Scientist: The target is a thioredoxin family protein from Bacillota: MRYFAKDENIKKLIHANRVVIMQFGNNSCAPCAAVMAKLEAWRKKHSEVPMYYIPVEEFPNLSAQHGIFSIPAVCLYIDGKCALKIAGYFSLEEFLKKTERYLSIMQNQ

The starting antibody Fv, with each chain numbered sequentially, is: VH: EVKLEESGGGLVQPGGSMKLSCAASGFLINEVVIDWVRQSPEKGLEWVAEIFRESDGPAIHYAESVKGRFTVSRDDSKSSVYLQMNSLRAEDTGIYYCSGRPGDYWGQGTLVTVSA VL: QVVLTQSPGIMSASPGEKVTITCSASSSVSSMYWFQQKPGTSPKLWIYSTSVLVSGVPARFRGSGSGTSYSLTISRMEAEDAATYYCQQLWSDPLTFGGGTKLEIK

Colleague: All structures and binding effects here are model predictions, and experiments might show something different.

Scientist: The first step combines D56A in the heavy chain (H:) with S31N and W91N in the light chain (L:). H:D56 lies against the target's E100, L:S31 grazes its Y102, and L:W91 rests on its L84 while making a backbone hydrogen bond to K98. Is binding weaker or stronger?

Colleague: Stronger, by prediction, so all three carry forward. Among the unprefixed target residues, E100 now meets an uncharged H:A56, which plausibly relieves repulsion. L:N31 brushes A83. L:N91 keeps the K98 bond and adds one to Y102, while L:S30 loses its own to Y102. No single replacement can take the credit.

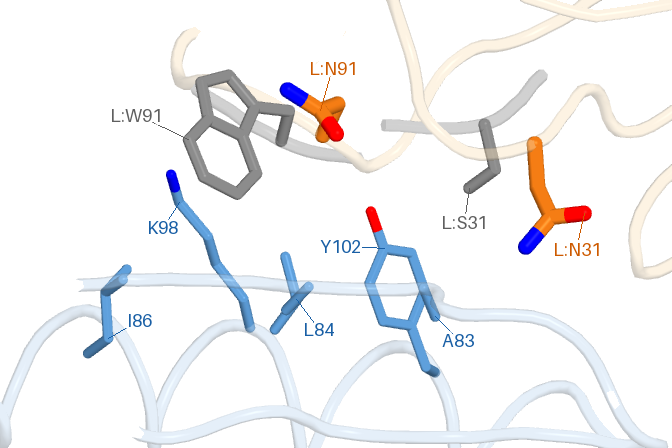
L:W91N and L:S31N near A83, L84, K98 and Y102, with old side chains gray, new ones orange and target residues blue. These views use one predicted model apiece and draw its polar contacts as dashes; a bond that most other predictions lack is treated as absent in the text.

Scientist: Framework residue L:Y48 hydrogen-bonds to R18 and lies against M106 and Q107, while L:L95 in CDR-L3 touches the target's R101. Rate L:Y48K with L:L95Y as a modification.

Colleague: Very harmful, most likely. The model cannot place this variant reliably. Lysine would bring positive charge near R18, and tyrosine might crowd R101, but either could be responsible.

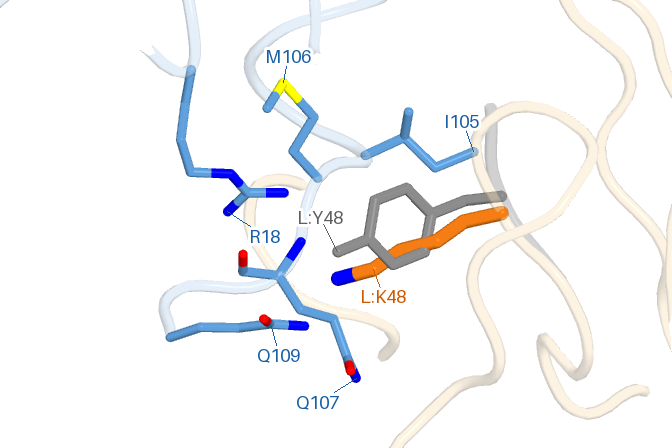
L:Y48K laid onto the earlier pose, near R18, M106 and Q107.

Scientist: H:R53 in CDR-H2 forms a salt bridge with E100 and a hydrogen bond to H46. H:R101 in CDR-H3 hydrogen-bonds to S104 and leans on I105. Could H:R53G with H:R101W weaken the interaction?

Colleague: Yes, it likely weakens it greatly, and no dependable complex emerges. Glycine cannot reach E100, and a rigid tryptophan may fit poorly where a flexible arginine meets the target's helix.

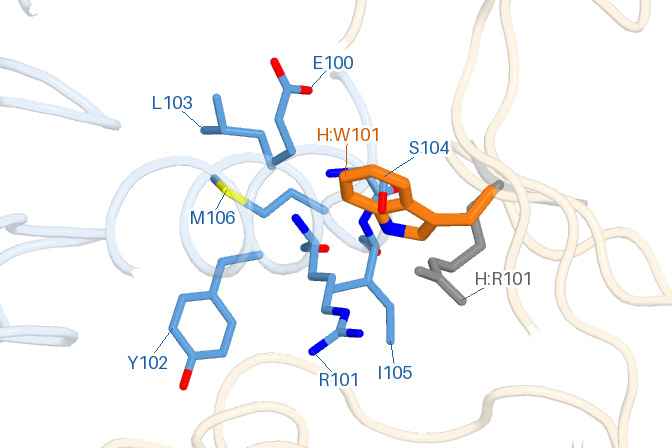
H:R101W overlaid on the earlier pose, beside S104 and I105.

Scientist: L:Y33 in CDR-L1 sits against I105. Would dropping L:Y33P from the panel mean missing a better binder?

Colleague: Yes, keep it; it is predicted to bind better and becomes the best design so far. Proline still touches I105, while L:N31 gains contact with Y102 and L:L90 with the target's R101. Removing the large ring may let these neighbors settle closer to the helix.

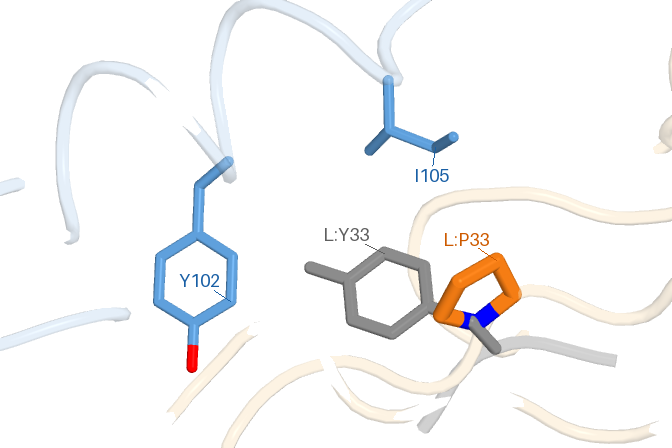
L:Y33P beside Y102 and I105.

Scientist: What would you expect from H:R53L with L:L95Q? The arginine pairs with E100, and the leucine touches the target's R101.

Colleague: Probably much weaker binding, with the docking left uncertain. Leucine cannot form the salt bridge, and glutamine puts a polar group at a hydrophobic contact. Their effects cannot be separated here.

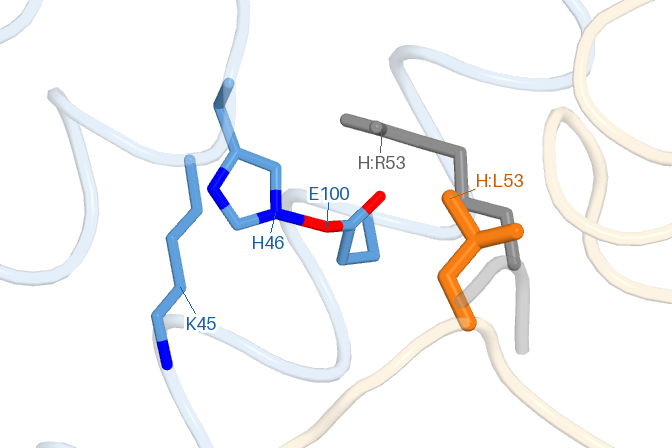
H:R53L superimposed on the earlier pose, near K45, H46 and E100.

Scientist: H:S55 skims K45 and H46, and H:D104 skims Q107. L:S30 touches A83 and Y102 and hydrogen-bonds to the A83 backbone. How does binding shift with H:S55A, H:D104F and L:S30A?

Colleague: It shifts sharply downward in the prediction. H:A55 just reaches K45, and L:A30 keeps Y102 but loses A83, having no hydroxyl to bond with. H:F104 meets I105, while L:P33 and L:L45 lose it and L:L45 also loses Q107. The new ring may be displacing existing contacts, though the missing hydrogen bond could matter too.

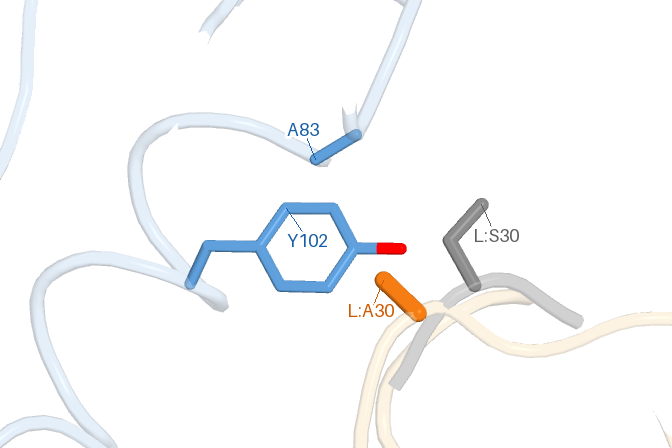
L:S30A beside A83 and Y102.

Scientist: L:N31 touches Y102, and L:L90 lies against the target's R101, Y102 and I105. L:Y48 now contacts I105, M106 and Q107, with hydrogen bonds to R18, Q109 and the Q107 backbone. Weaker or stronger with L:N31T, L:Y48N and L:L90T?

Colleague: Far weaker, the model suggests, and it offers no trustworthy arrangement. Shortening both the tyrosine and the leucine would plausibly leave gaps around I105, but no one replacement is isolated.

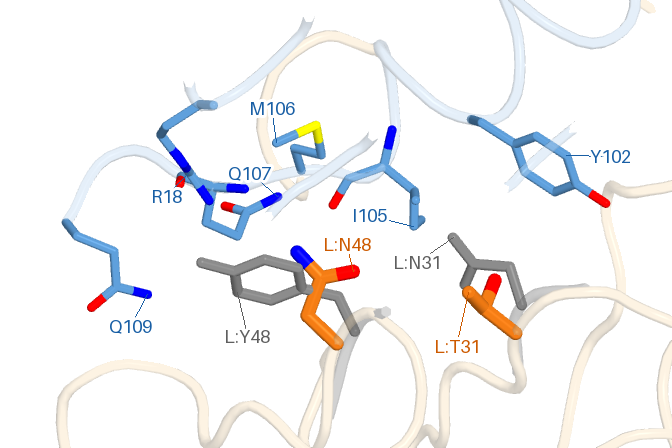
L:Y48N and L:N31T laid onto the earlier pose, near R18, Y102, M106 and Q107.

Scientist: H:R101 rests against S104 and hydrogen-bonds to it. How do you rate H:R101N alone?

Colleague: Severely harmful, most likely; the binder no longer finds a clear position. Asparagine can form hydrogen bonds, so polarity alone seems insufficient. Arginine's reach or charge may be needed, which would also fit the tryptophan variant.

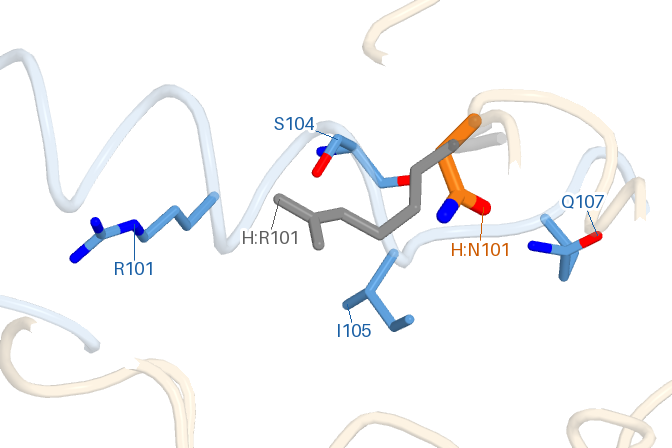
H:R101N overlaid on the earlier pose, near S104 and I105.

Scientist: Could H:R53S by itself weaken the interaction? That arginine still pairs with E100.

Colleague: Yes, it likely weakens it a great deal, leaving the binding mode unresolved. Serine is short and neutral, so the lost salt bridge is the natural explanation. The glycine and leucine variants lack that bridge too.

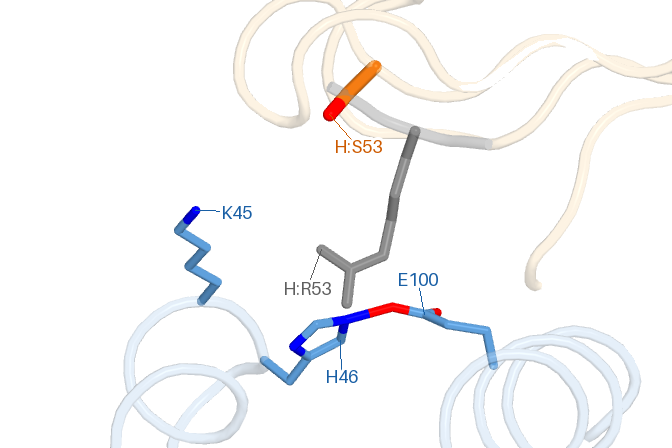
H:R53S superimposed on the earlier pose, near K45, H46 and E100.

Scientist: H:V33 in CDR-H1 only brushes S104, and L:N91 hydrogen-bonds to Y102. Would I miss a better binder by dropping H:V33K with L:N91L?

Colleague: Yes, the pair is expected to bind better, and both join the best design so far. The new side chains make only faint contact, H:K33 with the target's R101 and S104, and L:L91 with L84, K98 and Y102. However, L:S30 gains side-chain and backbone hydrogen bonds with Y102, and the H:G103 backbone bonds to Q107, although H:R101 loses its bond to S104. The benefit may therefore be indirect, and could come from either replacement.

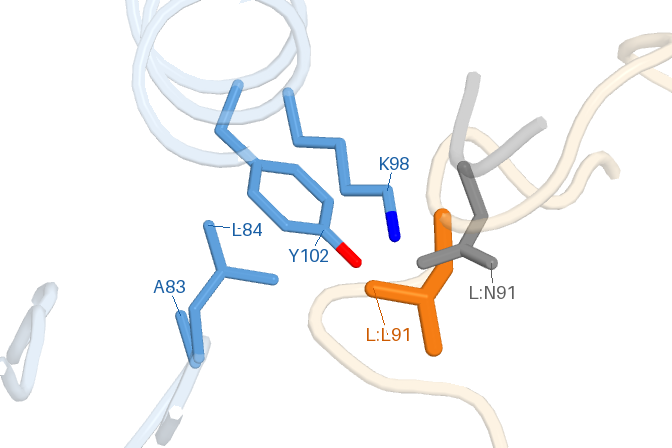
L:N91L among A83, L84, K98 and Y102.

Scientist: L:Y48 lies along M106 and Q107, bonding to R18, Q109 and the Q107 backbone. What should L:Y48E do to binding?

Colleague: Probably weaken it. Glutamate forms a salt bridge with R18 and keeps the M106 and Q107 contacts, but the Q109 bond disappears, as does the backbone bond from L:S30 to Y102. A charge pair apparently cannot make up for tyrosine's broad ring and hydroxyl.

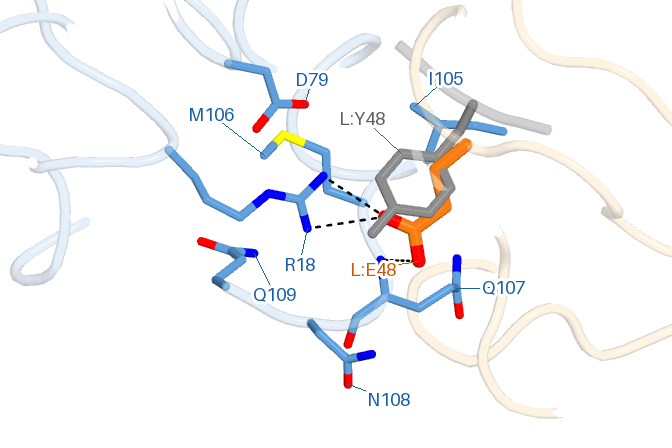
L:Y48E near R18, M106, Q107 and Q109.

Scientist: L:N31 touches A83 and Y102, and L:V52 in CDR-L2 grazes D79 and Q109. L:D93 forms salt bridges with the target's K97 and R101, though it sits near E94. Does binding shift with L:N31S, L:V52K and L:D93N?

Colleague: It shifts far downward in the model, and no convincing complex forms. Neutralizing L:D93 would ease repulsion from E94 but give up its salt bridges. That is a plausible cause, though the other replacements may contribute.

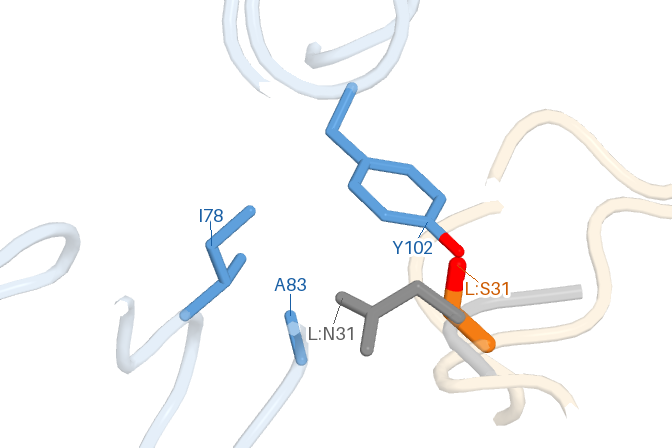
L:N31S laid onto the earlier pose, near I78, A83 and Y102.

Scientist: H:R101 leans on S104 and I105, and the H:G103 backbone bonds to Q107. Weaker or stronger with H:R101E and H:G103E?

Colleague: Much weaker, as predicted, with no reliable placement. Reversing the arginine's charge could be enough, given the asparagine result. Giving glycine a side chain might also disturb the shape of CDR-H3.

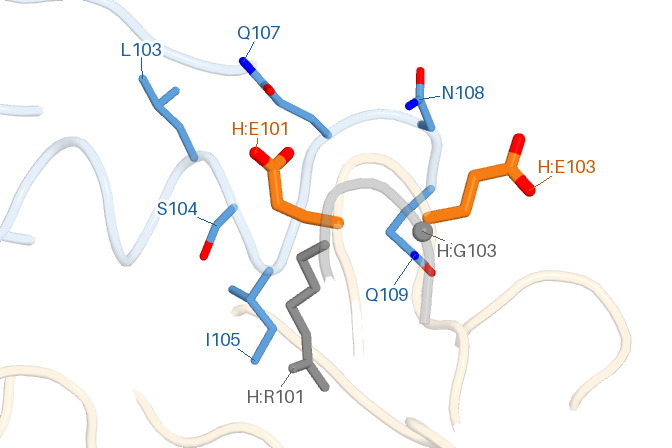
H:R101E and H:G103E near S104, I105 and Q107.

Scientist: Rate L:N31Q, L:Y48M and L:D93Y together. The asparagine touches A83 and Y102, the tyrosine spans R18, M106, Q107 and Q109, and the aspartate pairs with the target's K97 and R101.

Colleague: Very harmful, most likely, and the modelled orientation is doubtful. Methionine lacks the hydroxyl of L:Y48, and tyrosine lacks the charge of L:D93. Polar links would be lost at separate sites, so the blame cannot be assigned to one.

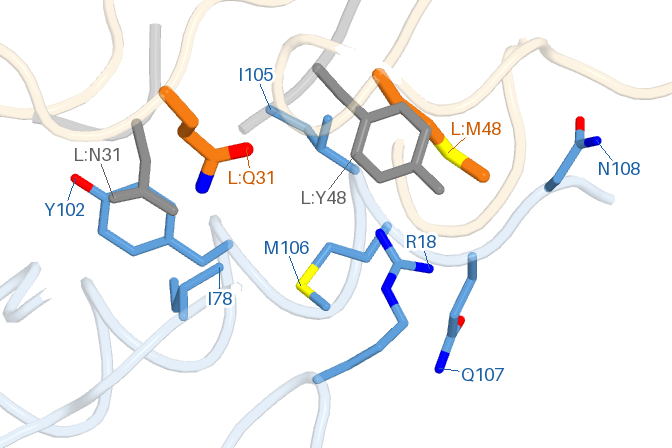
L:Y48M and L:N31Q near R18, Y102, M106 and Q107.

Scientist: H:S55 skims K45, H:G103 bonds to Q107 through its backbone, and L:L91 lightly touches L84, K98 and Y102. Could H:S55G, H:G103T and L:L91F weaken the interaction?

Colleague: Yes, they likely weaken it substantially. L:F91 settles against L84, H:G55 still skims K45, and H:P102 takes over the Q107 bond from H:T103. But H:R53 loses its salt bridge to E100, and L:S30 its backbone bond to Y102. Those losses may outweigh the added hydrophobic contact.

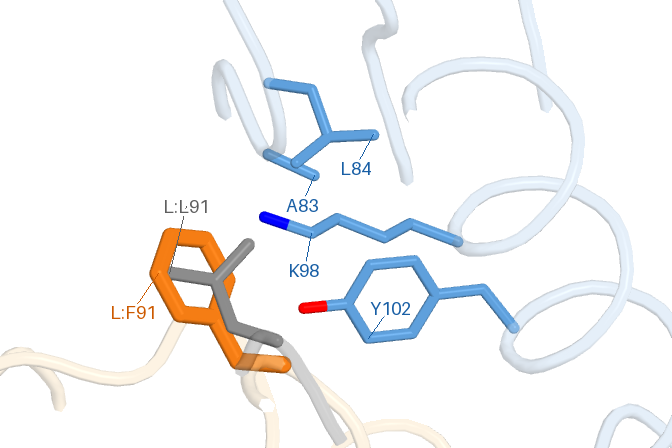
L:L91F beside L84, K98 and Y102.

Scientist: H:R101 meets S104 and I105, while L:L91 just reaches L84, K98 and Y102. Would dropping H:R101I with L:L91I mean missing a better binder?

Colleague: No, drop it; predicted binding declines steeply, and the complex is poorly defined. Isoleucine has neither arginine's length nor its charge, which fits the other variants at H:R101. The subtler L:L91I cannot be judged separately.

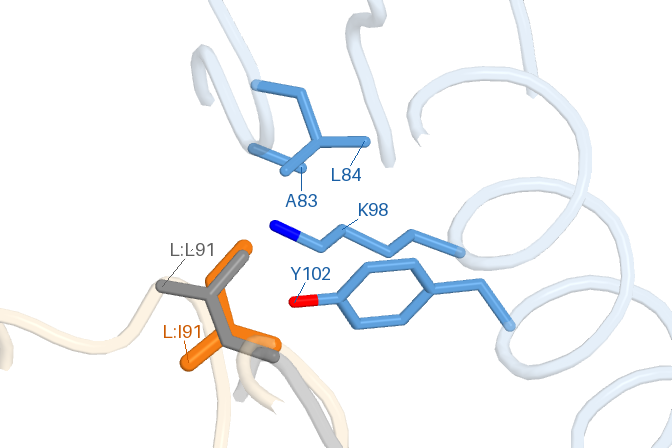
L:L91I near A83, L84, K98 and Y102.

Scientist: L:L90 in CDR-L3 nestles against the target's R101, Y102 and I105. What do you expect from L:L90E?

Colleague: Probably a large loss of binding, with no credible docking. Although that arginine offers an opposite charge, glutamate would have to shed water to sit against Y102 and I105. This spot seems to need a nonpolar side chain, consistent with the threonine variant.

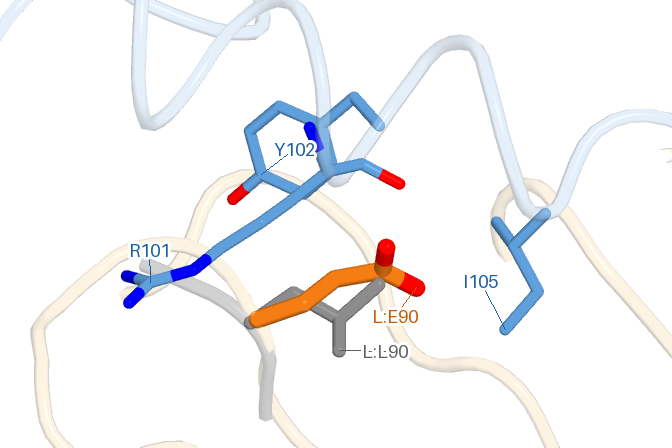
L:L90E overlaid on the earlier pose, near the target's R101, Y102 and I105.

Scientist: L:P33 touches I105. How does binding shift, if at all, with L:P33W?

Colleague: It shifts strongly downward by prediction. Tryptophan reaches both Y102 and I105, and a few contacts appear elsewhere, but L:S30 loses its hydrogen bonds with Y102 and H:G103 its bond to Q107. Since proline also outperforms tyrosine here, a bulky ring probably keeps the surrounding loops from seating well.

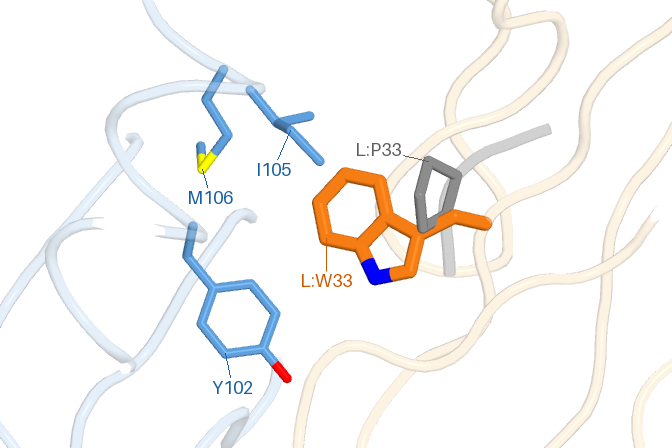
L:P33W beside Y102, I105 and M106.

Scientist: Which design is best overall?

Colleague: The one carrying H:V33K, H:D56A, L:S31N, L:Y33P and L:W91L. Its interface is modelled with confidence, and it is predicted to bind far better than the starting design.

Its sequence is: VH: EVKLEESGGGLVQPGGSMKLSCAASGFLINEVKIDWVRQSPEKGLEWVAEIFRESAGPAIHYAESVKGRFTVSRDDSKSSVYLQMNSLRAEDTGIYYCSGRPGDYWGQGTLVTVSA VL: QVVLTQSPGIMSASPGEKVTITCSASSSVSNMPWFQQKPGTSPKLWIYSTSVLVSGVPARFRGSGSGTSYSLTISRMEAEDAATYYCQQLLSDPLTFGGGTKLEIK

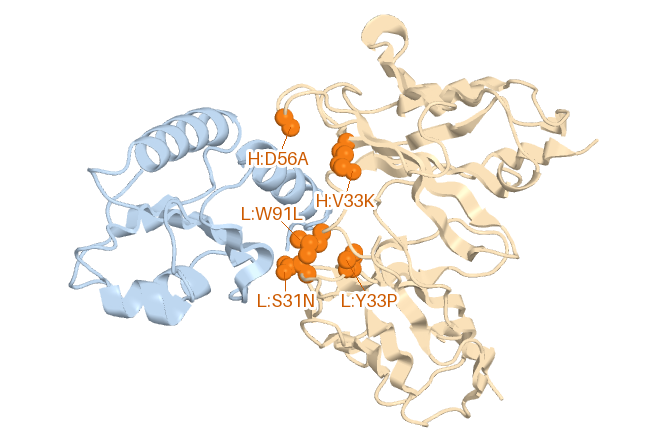
The final complex, with the target pale blue, the binder pale orange and side chains that differ from the start as orange spheres.

Scientist: So what does this target want from a binder?

Colleague: The predictions favor a close fit along the target helix that carries K97, E100, R101, Y102, S104 and I105. Single replacements give the clearest evidence: arginine at H:53 to pair with E100, arginine at H:101 beside S104 and I105, nonpolar leucine at L:90, compact proline at L:33, and tyrosine at L:48 to link R18 with the target's tail.

With less certainty, they favor a neutral residue at H:56 near E100, aspartate at L:93 facing K97 and R101, and serine at L:30 and glycine at H:103 for their hydrogen bonds. H:E50 and H:F52 also meet the helix but are never varied. The predictions argue against removing either arginine, burying charge beside Y102 and I105, and adding bulky rings that gain a local contact at the cost of polar links elsewhere.